Designing an antibody against a four-helix bundle protein

The surface this binder covers is built from helices, with one stretch near the start of the target chain and another near its end. It mixes hydrophobic side chains with polar and charged ones. The target is a four-helix bundle protein from a Patescibacteria bacterium, and the binder is an antibody Fv made of VH and VL chains. Every structure and binding outcome here is computed, not measured.

Target sequence: MKYHEHYSYQIGYKLSNIIWKIVKKWDYFSQDTIGKQLVRSIDAISSNIAEGWHRYYKKDKILFFNYSRSSFYESLDFINKAINRNLITKEESQIIQNLIREFPKSMNGLIKGTKENLKK

Starting design: VH: QVQLVQSGAEVKKPGSSVKVSCKASGGIFKYYTFSWVRQAPGQGLEWMGGINVLLGFTNYAQKFQGRVTITADESTSTAYMELSSLRSEDTAVYYCARGHLYDDDSSENSYYGLDIWGQGTTVTVSS VL: QSALTQPASVSASPGQSITISCTGTSSDIGDDDDVSWYQQHPGKAPKLLIFDASKRPSGVSHRFSGSKSGNTASLTISGLQAEDEADYYCASYLSGAAYVFGTGTKVTVL

Computed backbone of the complex, before any changes:
């Protein structure tokens, strides 16, 4: 299995593209403040999976998968702020929440599988 | 409101393939998962595989891995299940069922519950 | 992939209550796993009764209730009626659009 075929990666990658399209519609002040931070943290979800997947040692793999999970929760905080500031529509929020709901269990499974199936 | 209408009954020979369709009406097709569940005569429900339409992500029960292919066509709001290398023990009723992954505009959300089921498609495999 | 374990059959008289167990491994029924219950009458498609272990869809009788503790989910049917005679299945959502179903329980109303 390649890294981009994993469910956690596909969720993160899809979130990245959705958030990009949403933030591009915001006014400049919102883009330059919360928008930059949200795009950075949401993109880190999938990129940290790619990094961890290609690490040799189990401990390094788990470290980067934890970074992905941390970036996910950082992104949730920014998304909640964006919703409260009326920067994310109800329809957009529904799509985002669908993907958000799927990520924790998928990532926890990846970390658990890495711990249990690798020797080093 | 939301309905899943499956294609009609099929009689197949061993070694052939069958492709069952499941057309969804109502709701926004890409916001759901679709599962294929079969039931042999006198037996229980057996999950075969599913698809997350938004992601195009498929998952298959290990028993069917390599024989089953699940796809979805957003333009027609139709999910498909194709089972190849048919055997007599593949004689069953094949159901499609829908799962929620998001909170829609309705006052009710069944989350991962398979809330809408198709009528079933009988596939008979005989020589 | 093993099915979730249910009793093969349960029977009771009208008006009584029954409970159907559904047991899996910690991988199949854990703290984060959503369990659902389905009713199937002969010749019919299954119908969702319970989702997320204990929640009822609109239109499902309050006589159906669900719970989950440890690796076991339970469906309780109170005030048993003749139309409750059917097969009952549990299922657990595993991630990635994947489910595992229980072995099924035939409920007989005496």
């Amino acid at each position: 299995m390649k890294y981009h075929e994993h469910y956690s990666y596909q969720i993160g990658y899809k979130l990245s593209n959705i958030i990009w399209k949403i933030v591009k519609k915001w006014d400049y002040f919102s883009q330059d403040t919360i928008g930059k931070q949200l795009v950075r943290s949401i993109d880190a979800i999938s990129s940290n999976i790619a990094e961890g997947w290609h690490r040799y040692y189990k401990k390094d793999k788990i470290l980067f998968f934890n970074y992905s999970r941390s970036s996910f929760y950082e992104s949730l905080d920014f998304i909640n702020k964006a919703i409260n500031r009326n920067l994310i529509t109800k329809e957009e929020s529904q799509i985002i929440q669908n993907l958000i709901r799927e990520f924790p269990k998928s990532m926890n499974g990846l970390i658990k599988g890495t711990k249990e199936n690798l020797k080093k | 409101q939301v309905q899943l209408v499956q294609s009609g009954a099929e009689v197949k020979k061993p070694g052939s393939s069958v492709k069952v369709s499941c057309k969804a009406s109502g709701g926004i097709f890409k916001y759901y998962t679709f599962s294929w569940v079969r039931q042999a005569p006198g037996q229980g429900l057996e999950w075969m595989g599913g698809i997350n339409v938004l992601l195009g992500f498929t998952n298959y029960a290990q028993k069917f891995q390599g024989r089953v292919t699940i796809t979805a066509d957003e333009s027609t709001s139709t999910a498909y299940m194709e089972l190849s290398s048919l055997r007599s023990e593949d004689t069953a009723v094949y159901y499609c069922a829908r799962g929620h992954l998001y909170d829609d505009d309705s006052s009710e959300n069944s989350y991962y519950g398979l809330d809408i089921w198709g009528q079933g498609t009988t596939v008979t495999v005989s020589s | 992939q093993s099915a979730l374990t249910q009793p093969a059959s349960v029977s009771a008289s009208p008006g009584q209550s029954i409970t159907i167990s559904c047991t899996g491994t910690s991988s199949d029924i854990g703290d984060d796993d959503d369990v659902s219950w389905y009713q199937q009458h002969p010749g019919k498609a299954p119908k969702l009764l319970i989702f997320d272990a204990s929640k009822r869809p609109s239109g499902v009788s309050h006589r159906f209730s669900g719970s989950k503790s440890g690796n076991t989910a339970s469906l309780t049917i109170s005030g048993l009626q003749a139309e409750d005679e059917a097969d009952y299945y549990c299922a657990s959502y595993l991630s990635g659009a994947a489910y595992v179903f229980g072995t099924g329980t035939k409920v007989t109303v005496l």

Numbering runs sequentially along each chain. Binder residues carry the label VH or VL, and all others belong to the target. In the starting model, CDR-H2 lies against target Y7, Q10, K14 and L99, CDR-H1 meets I95 and N98, CDR-H3 reaches from K90 to E102, and VL contacts E102 and K105. Each variant is made from, and compared with, the parent sequence, meaning the best design up to that point.

The first swap is VH F57→L, in CDR-H2, where the phenylalanine rests against target Y7 and Q10. Does this variant represent an improvement in predicted binding?

Result: No, a large regression, and the parent sequence stays. The model finds no reliable placement for the binder. Leucine is still hydrophobic, so the likely loss is the broad, flat ring that lies against Y7.

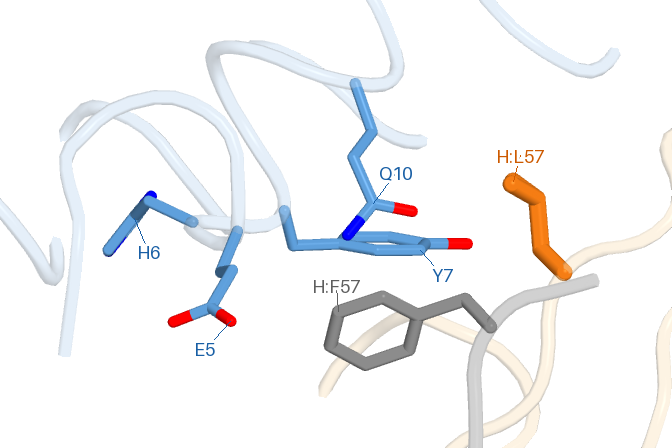
VH F57→L near target Y7 and Q10, with the old side chain gray, the new one orange and target residues blue. In every panel, a dashed line is a polar contact in that particular model; the discussion ignores those that don't recur across predictions.

Next is VH D103→Y/VL S95→W. The CDR-H3 aspartate only grazes target Q94 and R101, while the CDR-L3 serine sits against K105. Is this pair bad news for predicted binding?

Result: Yes, it suffers badly, and the pair is dropped. No dependable pose emerges. Both swaps add large rings that could crowd the interface, but neither can be blamed individually.

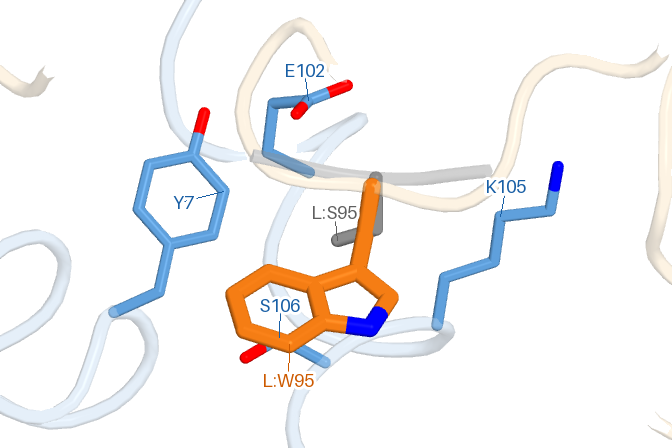
VL S95→W near target Y7, E102, K105 and S106.

VL S27→Y alters a CDR-L1 serine that just brushes target K112. Does it give better predicted affinity than the parent sequence has?

Result: No, about equal affinity, so the serine stays. The tyrosine leans on K112 and hydrogen-bonds to E116, and VH Y112 gains a hydrogen bond to the backbone of target R101. Contacts at the rim may be worth little because water serves those charged side chains just as well.

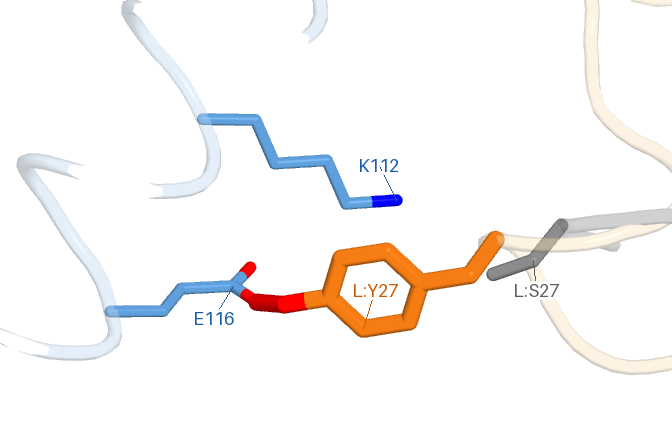
VL S27→Y near target K112 and E116.

VH F57→Q returns to the ring that covers target Y7 and Q10. Is the binder predicted to bind better with glutamine there?

Result: No, far worse, and the phenylalanine is kept. The binder has no trustworthy pose. A polar amide fares poorly just as leucine does, which suggests that the aromatic face itself matters.

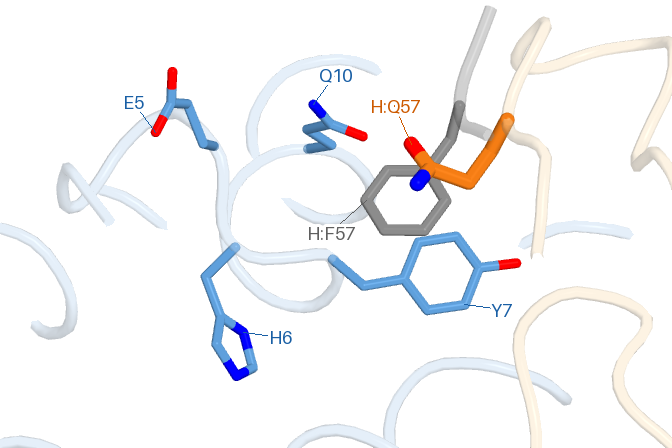
VH F57→Q near target Y7 and Q10.

In VH L55→M/VL S95→F, the CDR-H2 leucine starts out nestled among target Y7, Q10, K14 and L99, and the serine against K105. Does this variant improve modelled binding?

Result: No, a large regression, and it is discarded. The methionine keeps the leucine's partners and adds I11, while the phenylalanine touches Y7, K105 and S106. VH L54 and VH Y111 also gain contacts, but VH Y112 comes off target R101 and VL Y93 loses its backbone hydrogen bond to K105. The added bulk may unsettle these neighbors, though the two swaps cannot be separated.

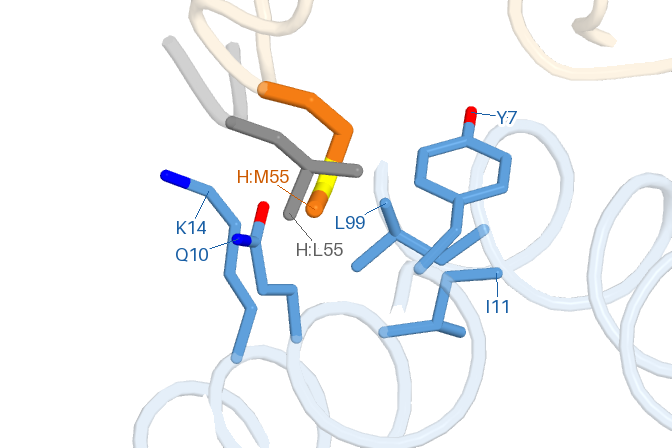
VH L55→M among target Y7, Q10, I11, K14 and L99.

Now consider VH Y31→F/VL D32→T. The CDR-H1 tyrosine lies on target I95, with a backbone hydrogen bond to N98, and the CDR-L1 aspartate skims K105 and N108. Is this bad news for computed binding?

Result: No, good news: it rises, and this variant becomes the parent sequence. The phenylalanine keeps the tyrosine's contacts and adds Q94, and the threonine hydrogen-bonds to K105. A ring without a hydroxyl may settle more easily beside hydrophobic I95, but either swap could be responsible.

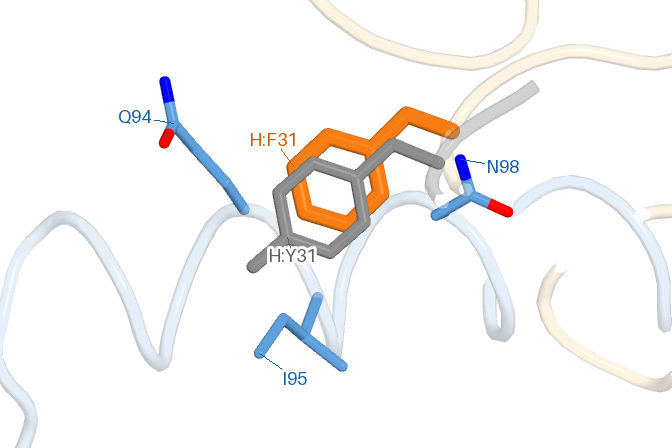
VH Y31→F near target Q94, I95 and N98.

VH L55→R/VL L94→P replaces two leucines. The first now contacts target Y7, I11, K14 and L99, while the second, in CDR-L3, hardly reaches K105. Does the pair give better predicted affinity than the parent sequence?

Result: No, much poorer affinity, and both leucines stay. The model cannot place this binder with confidence. Arginine would bring positive charge into a largely hydrophobic patch beside K14, and proline could distort its loop, so either may be at fault.

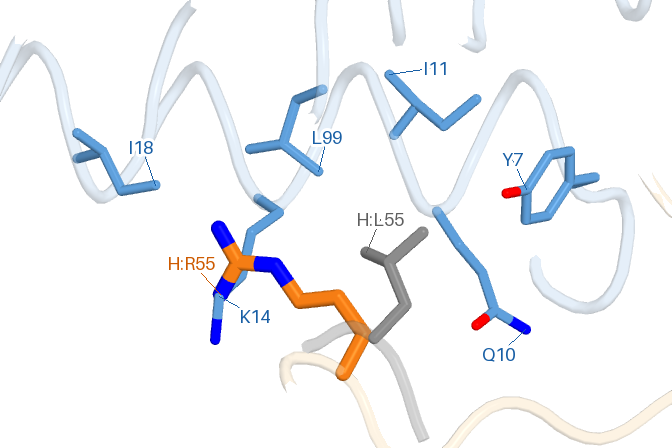
VH L55→R, with the variant laid onto the earlier design's pose, near target Y7, I11, K14 and L99.

VH D104→Y changes a CDR-H3 aspartate that has no lasting contact with the target. Is the binder expected to bind better with it?

Result: Yes, better, and the swap enters the parent sequence. The tyrosine packs against target K90, although VH L101 gives up its backbone hydrogen bond to R101. Lysine has a long hydrocarbon stem, and covering it with a ring probably turns an idle position into a useful one.

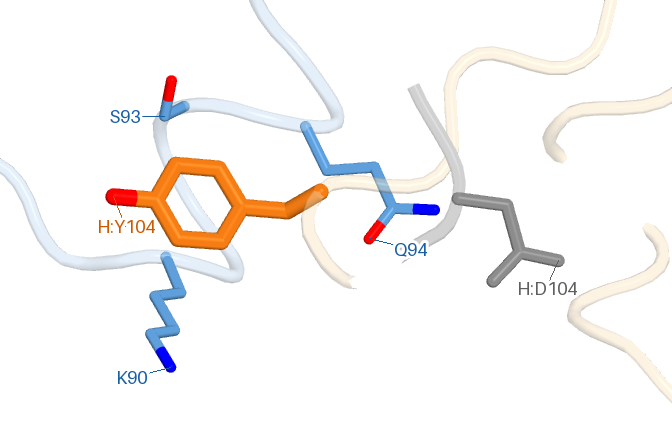
VH D104→Y, with the old binder laid onto the new pose, near target K90, S93 and Q94.

In VH K30→I/VL S95→N, the CDR-H1 lysine being replaced only grazes target I95, and the serine rests on K105. Does this variant represent a predicted improvement?

Result: No, a large regression, so the parent sequence stands. The isoleucine finds no stable partner, and the asparagine contacts Y7 instead of K105. VH S110 gains a hydrogen bond to target R101, while VL S27 loses one it had formed to K112. Larger residues at VL position 95 keep turning up in poor variants, hinting at tight space, but always alongside another swap.

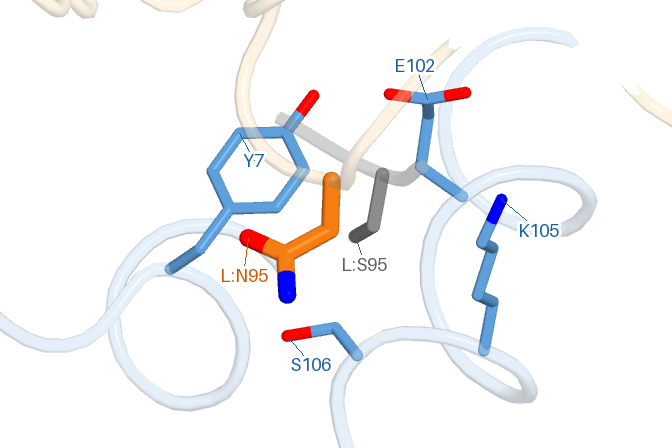
VL S95→N near target Y7, E102, K105 and S106.

VL T32→D restores the original aspartate in place of a threonine that hydrogen-bonds to target K105. Is that bad news for modelled binding?

Result: No, it is neutral news, and the threonine stays. The aspartate forms a salt bridge with K105, while VH Y102 slips off target Q94, VH Y112 stops packing on R101 and VL S27 loses its bond to K112. Either polar partner seems to suit K105. This points toward VH Y31→F as the source of the earlier paired gain, although the background has since changed.

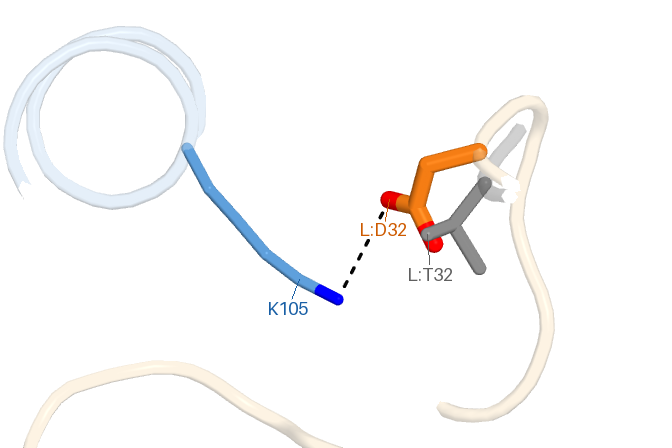
VL T32→D beside target K105.

VH Y111→E replaces a CDR-H3 ring that lies along target R101. Does it give better predicted affinity than the parent sequence?

Result: No, about equal affinity, and it is not carried forward. The glutamate makes a salt bridge with R101, but VH Y102 loses its packing on target Q94 and VH Y112 its packing on R101. Charge pairing appears to make up for the lost packing and no more.

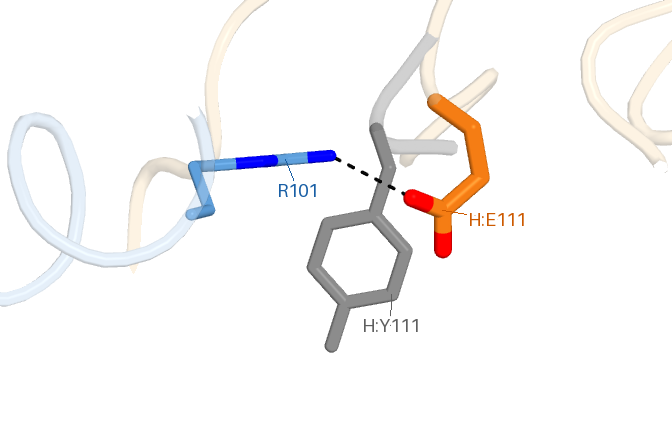
VH Y111→E beside target R101.

Next comes VH F31→W/VL Y93→H. The phenylalanine covers target Q94, I95 and N98. The CDR-L3 tyrosine packs against and hydrogen-bonds to E102, and also makes a backbone hydrogen bond with K105. Is the binder predicted to bind better with this pair?

Result: No, far worse, and both swaps are dropped. No convincing pose is found. Tryptophan may be too large for its site, or histidine too short to reach E102, and this variant cannot tell us which.

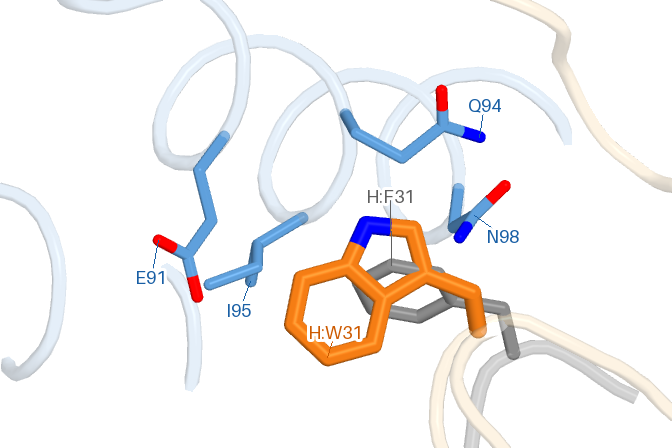
VH F31→W near target Q94, I95 and N98.

VH F57→M/VH Y111→Q removes the ring on target Y7 and Q10 together with the ring on R101. Does this variant improve computed binding?

Result: No, a large regression, and the parent sequence is unchanged. Methionine still touches Y7 and Q10, but glutamine scarcely reaches R101. VL S95 and VL G96 gain contacts, while VH Y102 leaves target Q94 and VH Y112 loses its bond to the R101 backbone. The earlier single swaps make the loss of VH F57 a natural suspect, though glutamine also lacks both the ring and the charge that can engage R101.

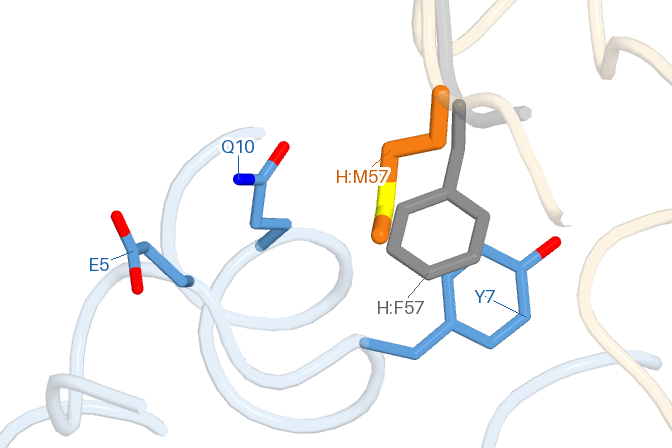
VH F57→M near target E5, Y7 and Q10.

VH L55→D changes only the leucine tucked among target Y7, I11, K14 and L99. Is it bad news for predicted binding?

Result: Yes, it suffers badly, and the leucine stays. The model offers no reliable pose. Aspartate could in principle pair with K14, but stripping water from a charge beside I11 and L99, while losing the leucine's fit, probably costs much more.

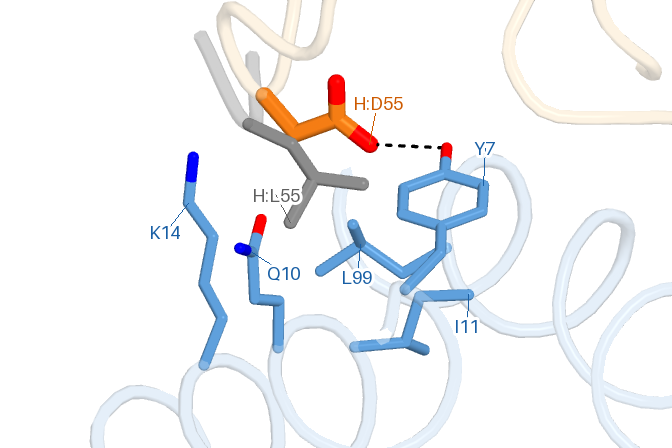
VH L55→D among target Y7, I11, K14 and L99.

VH G99→S/VH L101→G alters two CDR-H3 positions. The glycine has no persistent target contact, and the leucine now only brushes target N98. Does the pair give better predicted affinity than the parent sequence?

Result: Yes, better affinity, and both swaps are kept. The serine makes no steady contact, the new glycine grazes N98 and R101, and VH L54 gains packing on target N98. These small changes do not explain the gain. The loop may adopt a more suitable shape, but neither swap can take the credit alone.

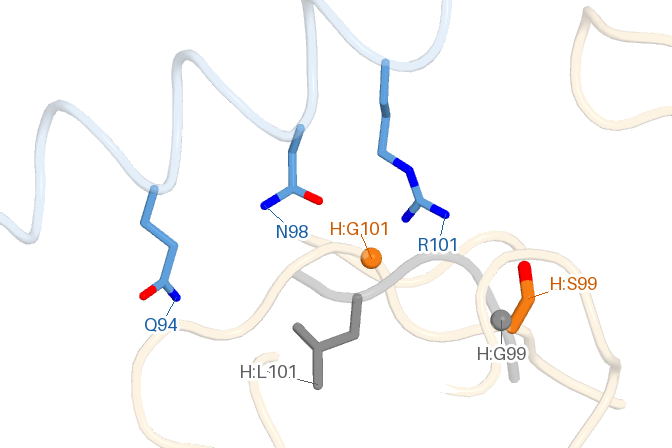
VH G99→S/VH L101→G near target Q94, N98 and R101.

That variant is the best overall, carrying VH Y31→F/G99→S/L101→G/D104→Y and VL D32→T. It is predicted to bind far better than the starting design, with a confidently modelled interface.

Final design: VH: QVQLVQSGAEVKKPGSSVKVSCKASGGIFKFYTFSWVRQAPGQGLEWMGGINVLLGFTNYAQKFQGRVTITADESTSTAYMELSSLRSEDTAVYYCARSHGYDYDSSENSYYGLDIWGQGTTVTVSS VL: QSALTQPASVSASPGQSITISCTGTSSDIGDTDDVSWYQQHPGKAPKLLIFDASKRPSGVSHRFSGSKSGNTASLTISGLQAEDEADYYCASYLSGAAYVFGTGTKVTVL

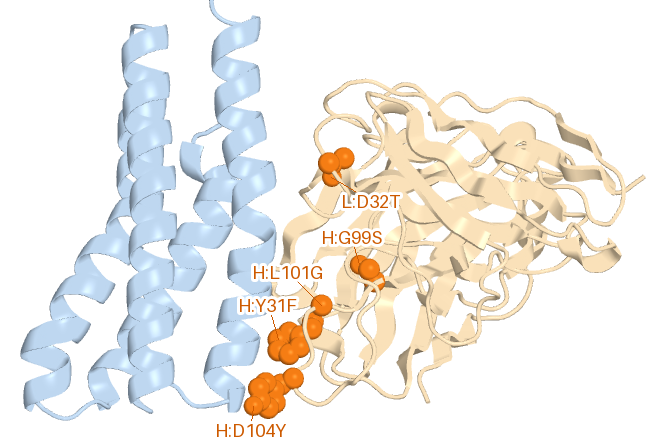
The whole final complex, with the target pale blue, the binder pale orange and side chains that differ from the start shown as orange spheres.

What does this target want from a binder? Around target Y7, Q10, I11, K14 and L99, the predictions favor a closely fitting hydrophobic CDR-H2, with an aromatic ring at VH 57 and leucine at VH 55. VH L54 packs alongside, and VH N52 hydrogen-bonds to Y7. Along target K90 to N98 they favor rings: VH F31 over I95, VH Y102 on Q94 and Q97, and VH Y104 on K90, next to the salt bridge from VH D105. Serine at VH 99 and glycine at VH 101 are favored as a pair.

The charged stretch takes polar partners. VH Y112 and VL Y93 engage target R101 and E102, VL T32 and VL D34 meet K105, and VL S26, VL S27 and VL D31 meet K112. There is some latitude here, since VH 111 accepts tyrosine or glutamate and VL 32 accepts threonine or aspartate.

The predictions argue against removing the ring at VH 57 or putting a charge at VH 55. Less firmly, because the evidence comes from paired swaps, they argue against enlarging VL S95 or changing VH F31 and VL Y93 together. An extra salt bridge or rim contact does not in itself promise stronger predicted binding.